Client: How can a nanobody grip a site that combines an exposed strand, a largely nonpolar helical surface and a few charges? The target is an archaeal ribonuclease HI family protein.
Target sequence: MNTDDIYVYTDGASRGNPGDSASAYCIVRNDTILYEEASYIGVSTNNVAEYTAVILGLEKAKDFTRGPVVVVSDSQLVIFQLRGTWKVKTPHLRPLHEKVRSQATHFSSVTFTHVRRTDPLITHVDALANKKLDDEAEF
Starting nanobody: QVQLVESGGGLVQPGRSLRLSCAASGYISRYAYMAWYRQAPGKQRELVASIILRDITNYADSVKGRFTISRDNGKNTVYLQMNSLKPEDTAVYYCNVGFGAYWGQGTQVTVSS

Predicted structure:
């Protein structure tokens, strides 16, 4: 792992399919979290929330670098579709996929990396997304 | 529960424009996905345009560059601006919110000389 690269850890959460959904990410350099955010995205699906976390994270990553970025997710569907090994058959996911590819042109490279759900930073962003949903449910 | 009412359809000559509106009785700002579908006589319902989240849009190839979907959460309304209308755009147009959860009754658009 190159500790100088920007890593974007992402997670989406949905309370139903469709249901109340949130997207979260954190920006990491040198094993330090530089920024983190969770957003309520409305009634949606888990895959939309996962893609949205990548979109929001890459948009924020523009504040930190134009160089290499590594996107990290536990979503096989999102990572493998972004790598090009799986087709995007679902029509509403296509514009999200296209948005990520467009954002990627801002950076010298973007690598899409799948990790297990037990990854410590994935666990962290999962907690951020679920806290956002818990806070939203209070109203 | 969201109720959807479309308006703005009608009979129009080719090359003209129409703007469809979909007024919602509930808060559509809660929903990430909104779309317009159409169904011509003897055909299956097809996606015309969709908007996901705030501003990520998708269009059927047959309408790309001519139609524009937008949403106004403050007015609780979804719009479809239809320019350069063609006879093949003749159909009943339906508003959809929430990935098929809610549908309007439809509004007829007829494009004919």
């Amino acid at each position: 792992m190159n500790t100088d690269d920007i890593y974007v850890y992402t997670d989406g959460a949905s309370r139903g399919n469709p249901g109340d959904s949130a997207s979260a990410y954190c920006i990491v350099r040198n094993d330090t979290i530089l920024y983190e955010e969770a957003s309520y995205i409305g009634v949606s699906t888990n895959n939309v929330a996962e893609y949205t976390a990548v979109i929001l994270g890459l948009e924020k990553a523009k504040d930190f670098t134009r160089g290499p970025v590594v996107v990290v997710s536990d979503s096989q569907l999102v990572i493998f579709q972004l790598r090009g090994t799986w087709k995007v058959k679902t029509p509403h996911l296509r514009p999200l996929h296209e948005k990520v590819r467009s954002q990627a042109t801002h950076f010298s490279s973007v690598t899409f990396t799948h990790v297990r759900r037990t990854d410590p930073l994935i666990t962290h962003v999962d907690a951020l997304a679920n806290k956002k949903l818990d806070d939203e449910a209070e109203f | 529960q969201v109720q959807l009412v479309e308006s703005g359809g009608g009979l129009v000559q080719p090359g003209r424009s129409l703007r469809l509106s979909c007024a919602a009785s509930g808060y559509i700002s809660r929903y990430a996905y909104m779309a317009w579908y159409r169904q011509a006589p003897g055909k299956q319902r097809e996606l015309v345009a969709s908007i996901i989240l705030r501003d990520i849009t998708n269009y059927a190839d047959s309408v790309k560059g001519r139609f524009t979907i937008s949403r106004d959460n403050g007015k609780n309304t979804v719009y479809l601006q239809m320019n350069s209308l063609k006879p093949e755009d003749t159909a009943v147009y339906y508003c959809n919110v929430g990935f098929g959860a809610y549908w309007g009754q439809g509004t007829q658009v007829t494009v004919s000389s």

Consultant: A strand offers backbone hydrogen bonds, nonpolar surfaces need side chains of matching shape, and charges need partners or water. The structures and binding outcomes here are all computed, not measured. Numbering runs sequentially along each chain, without an antibody scheme.

In the starting model, the binder's CDR1 hydrogen-bonds to the backbone of target Val43, CDR2 covers the helical surface around target Pro95, and CDR3 reaches target His92. Each design is compared with the current lead, initially this nanobody.

Client: Is the p.Asn58Leu variant, in CDR2, worse at binding than the current lead?

Consultant: Yes, it is predicted to be worse. Both asparagine and leucine rest against target Pro95, so the contacts don't explain the decline. A more hydrophobic side chain brings no evident benefit here.

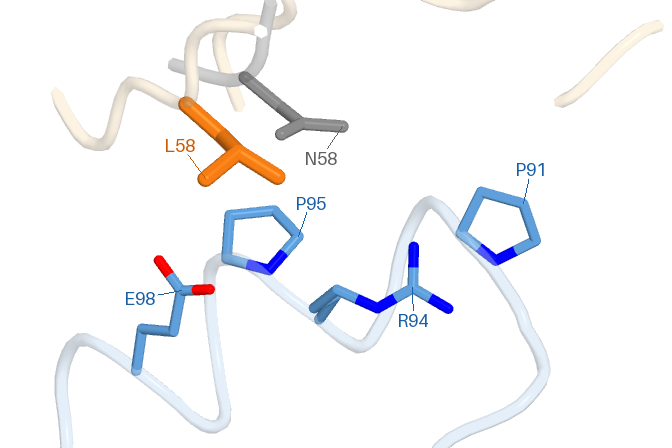
The p.Asn58Leu substitution near target Pro91 and Pro95, with the old side chain gray, the new one orange and target residues blue. These views use one predicted model apiece and draw its polar contacts as dashes; the text goes by what most predictions agree on, which may be fewer bonds.

Client: Tell me what p.Ile56Leu in CDR2 plus p.Phe99Ser in CDR3 does to affinity.

Consultant: It lowers predicted affinity sharply. Binder Ile56 lies against target Pro95, Leu96 and Lys99, and binder Phe99 against target Ser44, Thr45 and His92, but the variant has no reliable bound model. Losing the aromatic ring could be costly, as could moving the branch at position 56; this design can't separate them.

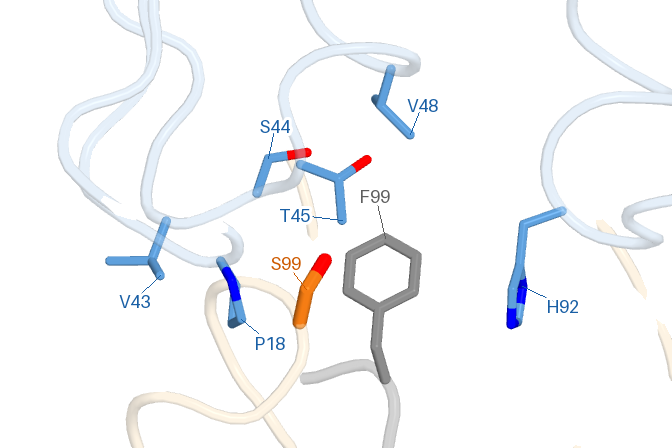
The p.Phe99Ser substitution near target Ser44, Thr45 and His92.

Client: Does p.Ala32Phe, in CDR1, improve binding?

Consultant: No, it makes predicted binding far worse. Binder Ala32 forms a backbone hydrogen bond with target Val43, while the phenylalanine variant finds no convincing placement. A bulky, rigid ring probably fits poorly where the backbones come so close.

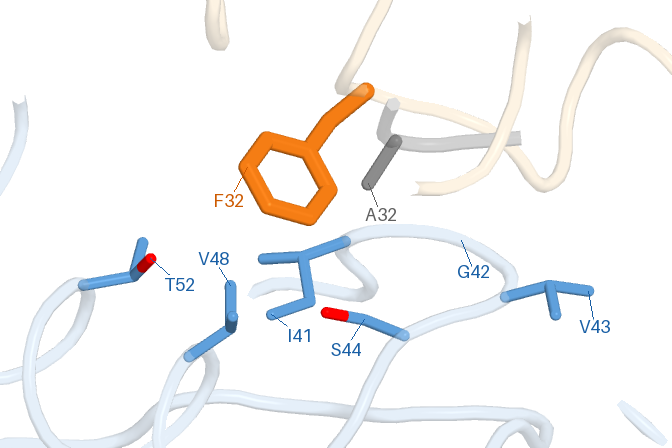
The p.Ala32Phe substitution beside target Ile41, Gly42 and Val43.

Client: Is the design with p.Ile52Arg in CDR2 and p.Phe99Tyr in CDR3 worse than the current lead?

Consultant: Yes, far worse in the prediction, with no dependable pose. Binder Ile52 nestles against target Val48 and Leu96, an unpromising setting for a charge. However, the ring beside target His92 also gains a hydroxyl, so either change could be responsible.

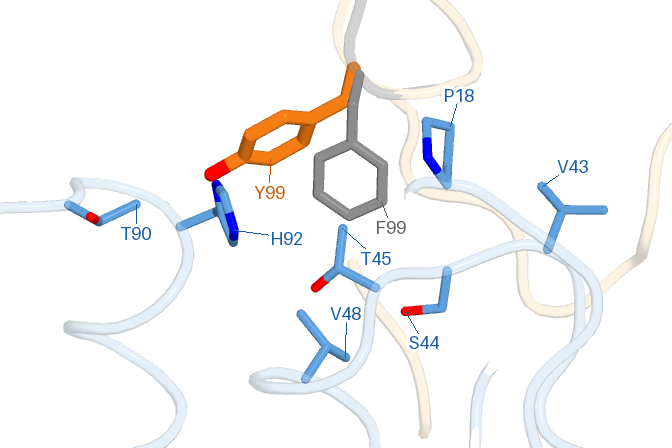
The p.Phe99Tyr substitution overlaid on the earlier design's pose, near target Thr45, Val48 and His92.

Client: What does p.Arg30Gln, in CDR1, do to affinity?

Consultant: It greatly lowers the expected affinity. Binder Arg30 forms a salt bridge with target Asp20 and a backbone hydrogen bond with Val43. Neutral, shorter glutamine cannot supply that charge pairing, which may be why its placement becomes uncertain.

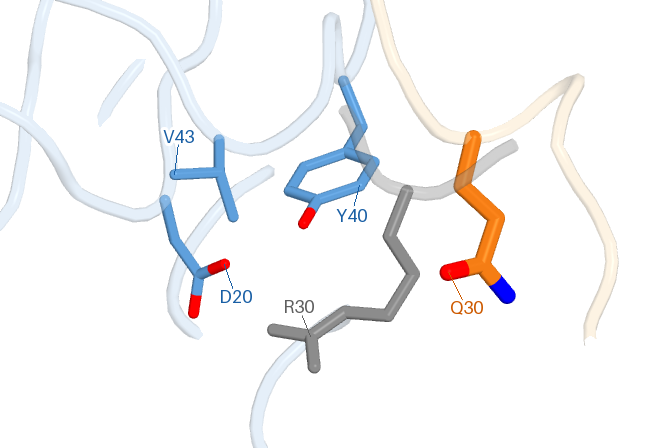
The p.Arg30Gln substitution near target Asp20, Tyr40 and Val43.

Client: Does p.Arg30Tyr together with p.Ile52Asn improve binding?

Consultant: No, modelled binding is much worse, and no clear pose emerges. The pair removes the charge facing target Asp20 and puts a polar amide against target Val48 and Leu96. Both are plausible liabilities, but their shares are unknown.

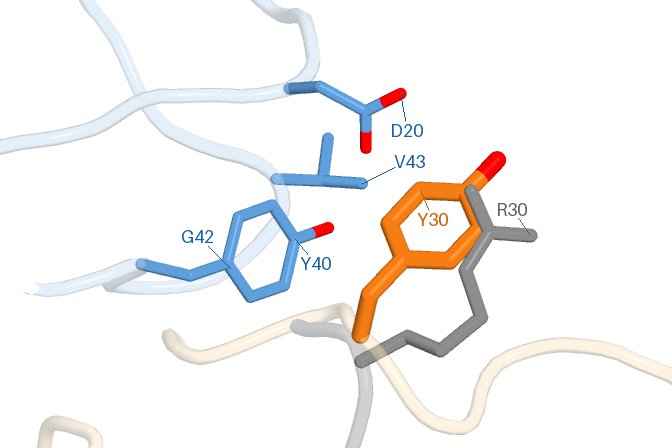
The p.Arg30Tyr substitution overlaid on the earlier design's pose, near target Asp20, Tyr40 and Val43.

Client: Is the design with p.Tyr33Gly in CDR1 and p.Asn58Thr in CDR2 worse?

Consultant: No, it is predicted to be about equivalent. Glycine gives up the tyrosine's contact with target His92, and threonine only grazes Pro95. The nanobody shifts: its residues 30 to 32 lose their hold on target Val43, while its Tyr27 and Ser29 meet target Tyr40, with Ser29 hydrogen-bonding to that backbone. These gains may offset the losses. The current lead stays.

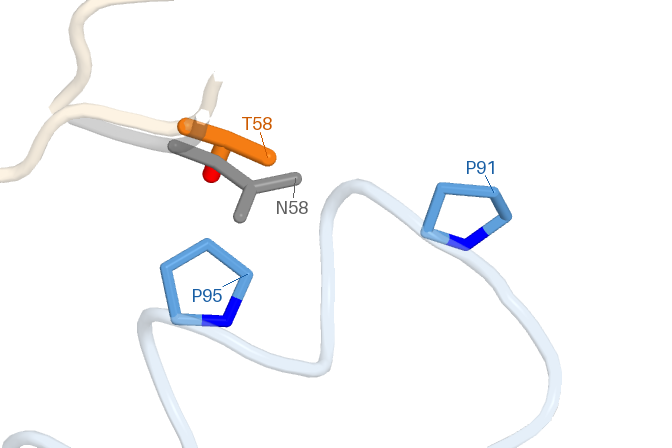
The p.Asn58Thr substitution near target Pro91 and Pro95.

Client: Tell me what p.Phe99Tyr alone does to affinity.

Consultant: It lowers it steeply in the prediction. Phenylalanine fits against target Ser44, Thr45 and His92, yet one added hydroxyl leaves no trustworthy pose. The hydroxyl may lack room or a hydrogen-bond partner. This substitution could account for the earlier result with p.Ile52Arg, so arginine's own effect remains unknown.

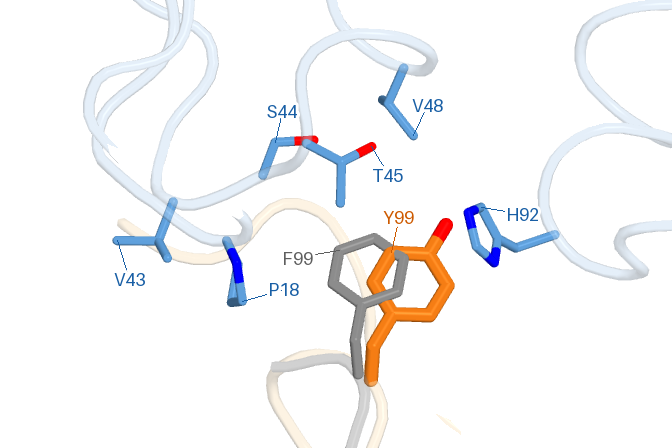
The p.Phe99Tyr substitution overlaid on the earlier design's pose, near target Ser44, Thr45 and His92.

Client: Does p.Leu53Met, in CDR2, improve binding?

Consultant: No, it makes computed binding far worse. Binder Leu53 sits against target Ile41 and Thr52, whereas the methionine variant cannot be placed with confidence. Both side chains are hydrophobic, so leucine's compact, branched shape probably matters.

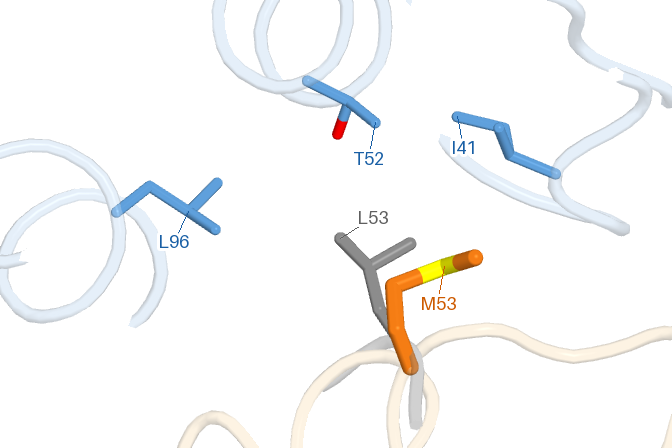
The p.Leu53Met substitution overlaid on the earlier design's pose, near target Ile41, Thr52 and Leu96.

Client: Is the design with p.Ala32Gln and p.Ile56Tyr worse than the current lead?

Consultant: No, it is predicted to be better, and it becomes the current lead. Binder Gln32 keeps the backbone bond to target Val43 and adds packing along Ile41, Gly42 and Val43. Binder Tyr56 covers target Pro95, Leu96 and Lys99, as isoleucine does, but with a broader face.

Elsewhere, the binder's framework Leu47 reaches target Pro91, its Ile52 reaches His92, and its Leu53 trades Thr52 for Val48. Neither substitution can take the credit on this evidence alone.

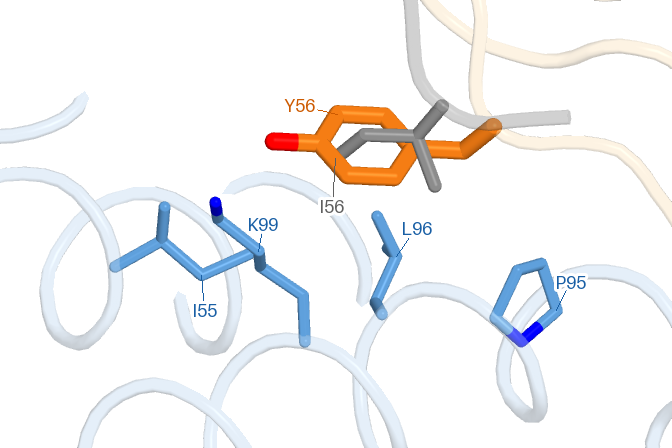
The p.Ile56Tyr substitution near target Ile55, Pro95, Leu96 and Lys99.

Client: What does the reversal p.Gln32Ala do to affinity?

Consultant: It raises predicted affinity, making this design the current lead. Alanine loses glutamine's packing along the strand but keeps the backbone bond to target Val43 and touches Ser44. Flexible glutamine seems tolerated where phenylalanine is not, yet the small methyl apparently fits best.

Only p.Ile56Tyr now differs from the start, which isolates its benefit. Its ring plausibly suits the proline ring and the nonpolar stem of the target's lysine.

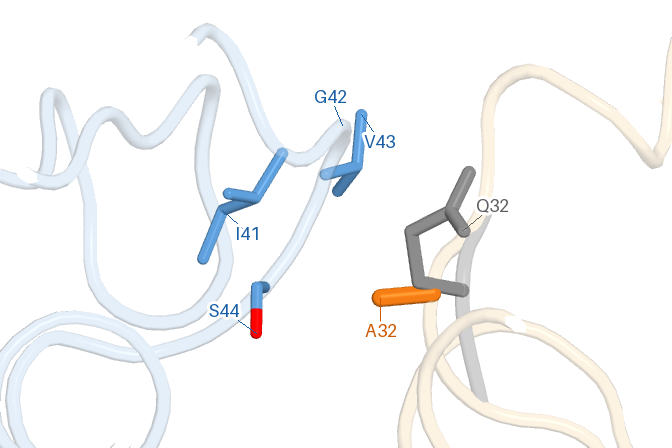
The p.Gln32Ala substitution beside target Ile41, Gly42, Val43 and Ser44.

Client: Does p.Thr57Val, in CDR2, improve binding?

Consultant: No, it's roughly neutral in the prediction, so threonine stays. The two similarly sized side chains only brush target Pro95, suggesting that the hydroxyl contributes little to the interface.

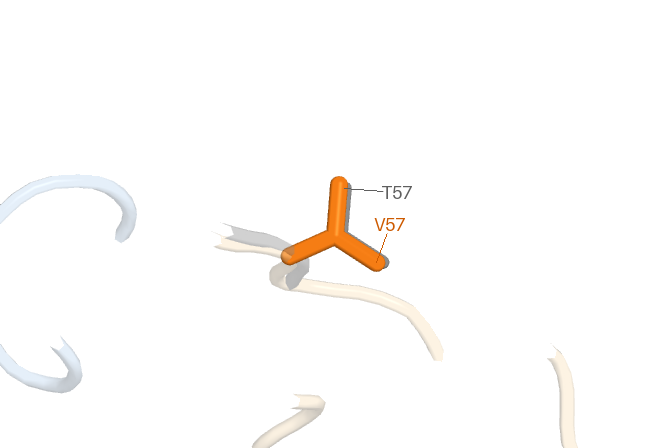
The p.Thr57Val substitution, with no target residue close enough to be drawn.

Client: Is the p.Phe99Leu variant worse than the current lead?

Consultant: Yes, its expected binding is weaker. In the current lead, binder Phe99 spans target Pro18, Ser44, Thr45 and His92; leucine retains only His92. Binder Arg30 gains a hydrogen bond to target Tyr40 and a salt bridge with Glu136, but its packing on Val43 is lost, as is that of binder Ala32 on Ser44. The smaller side chain probably underfills the ring's space.

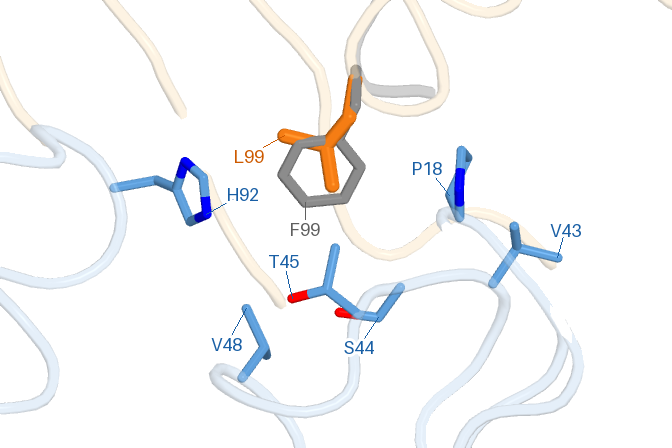
The p.Phe99Leu substitution near target Pro18, Ser44, Thr45 and His92.

Client: Tell me what p.Thr57Ile does to affinity.

Consultant: It lowers the modelled affinity. Isoleucine still only skims target Pro95. Binder Tyr56 gains target Ile55, while binder Ile52 loses Leu96. Since valine is tolerated, the extra bulk may disturb the loop's seating.

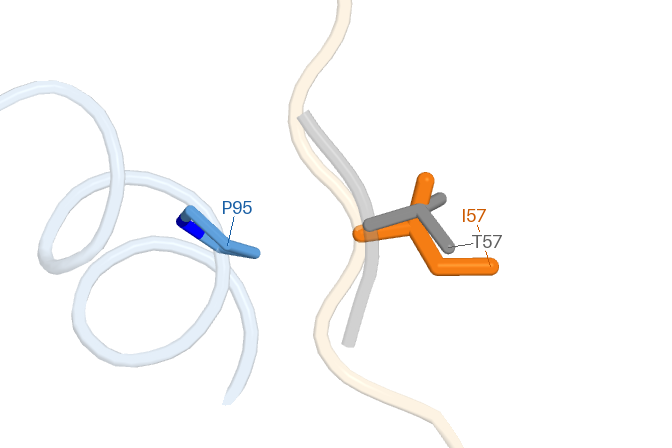
The p.Thr57Ile substitution near target Pro95.

Client: Does p.Asn58Gly improve binding?

Consultant: No, it makes predicted binding much worse. In the current lead, binder Asn58 rests on target Pro91; glycine loses that contact and hardly reaches Pro95. Binder Arg30 also stops packing against target Val43. Removing the side chain may both cost surface contact and loosen the loop.

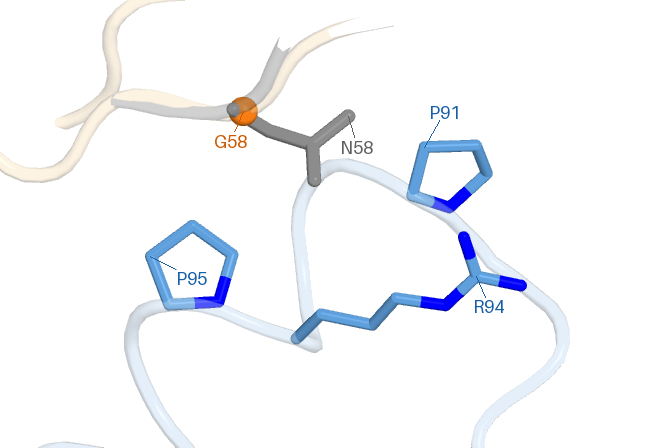
The p.Asn58Gly substitution near target Pro91, Arg94 and Pro95.

Client: Is the p.Arg30Leu variant worse than the current lead?

Consultant: Yes, it is computed to be far worse. Arginine's salt bridge with target Asp20 and its backbone bond and packing with Val43 all disappear, and leucine makes no lasting contact. Binder Tyr31 also loses target Val43, and binder Leu47 loses Pro91. Together with the glutamine result, this suggests that the long, charged side chain anchors CDR1.

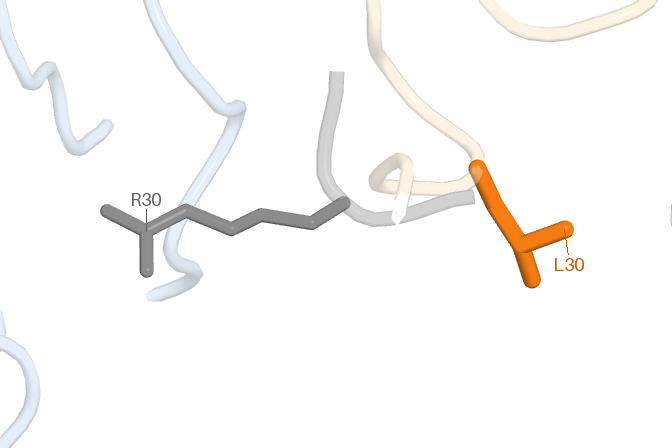
The p.Arg30Leu substitution, with the old binder overlaid on the new pose and no target residue close enough to be drawn.

Client: What does p.Met34Thr in CDR1 plus p.Tyr56Ile do to affinity?

Consultant: It lowers predicted affinity considerably. Binder Ile56 keeps target Pro95 but loses Leu96 and Lys99. Binder Leu47 and Asn58 leave target Pro91 and binder Arg30 loses its packing on Val43, although binder Phe99 gains Val48. That fits tyrosine's advantage, but position 34, which makes no consistent target contact with either side chain, could contribute through the nanobody's own packing.

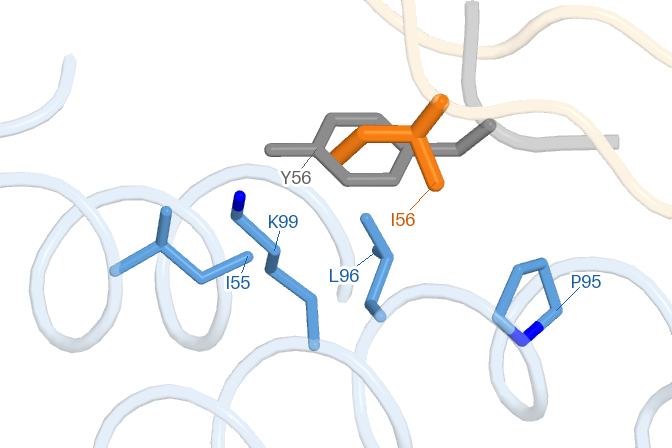
The p.Tyr56Ile substitution near target Ile55, Pro95, Leu96 and Lys99.

Client: Which design is best overall, and what does this target want?

Consultant: The best carries p.Ile56Tyr alone. It is predicted to bind far better than the start, with moderate confidence in the modelled interface.
Final nanobody: QVQLVESGGGLVQPGRSLRLSCAASGYISRYAYMAWYRQAPGKQRELVASIILRDYTNYADSVKGRFTISRDNGKNTVYLQMNSLKPEDTAVYYCNVGFGAYWGQGTQVTVSS

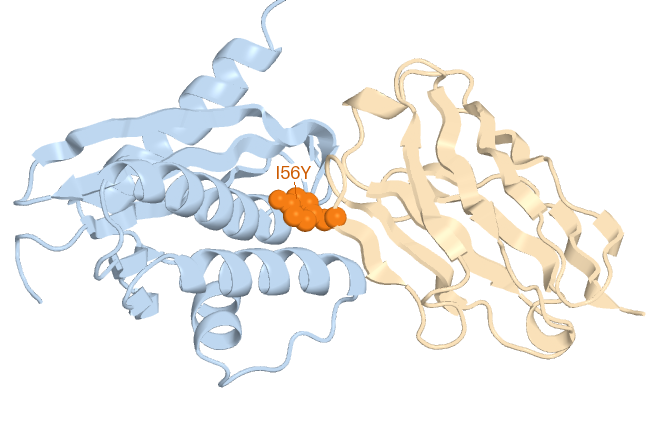
The final complex, with the target pale blue, the binder pale orange and the changed side chain, Tyr56, as orange spheres.

Consultant: The predictions favor arginine at binder position 30 to pair with target Asp20, and a small alanine at 32 where the backbone bonds to target Val43. They favor tyrosine at 56 across target Pro95, Leu96 and Lys99, branched leucine at 53 against Ile41 and Val48, and phenylalanine at 99 among Pro18, Ser44, Thr45 and His92. Asparagine suits binder position 58, beside target Pro91. Nonpolar Ile52 looks well matched to target Val48 and Leu96, though it is never changed alone.

They argue against removing the charge at binder position 30, a bulky ring at 32, methionine at 53, isoleucine at 57, leucine or glycine at 58, and a hydroxyl or smaller side chain at 99. In these models, shape matters more than simply adding hydrophobic surface.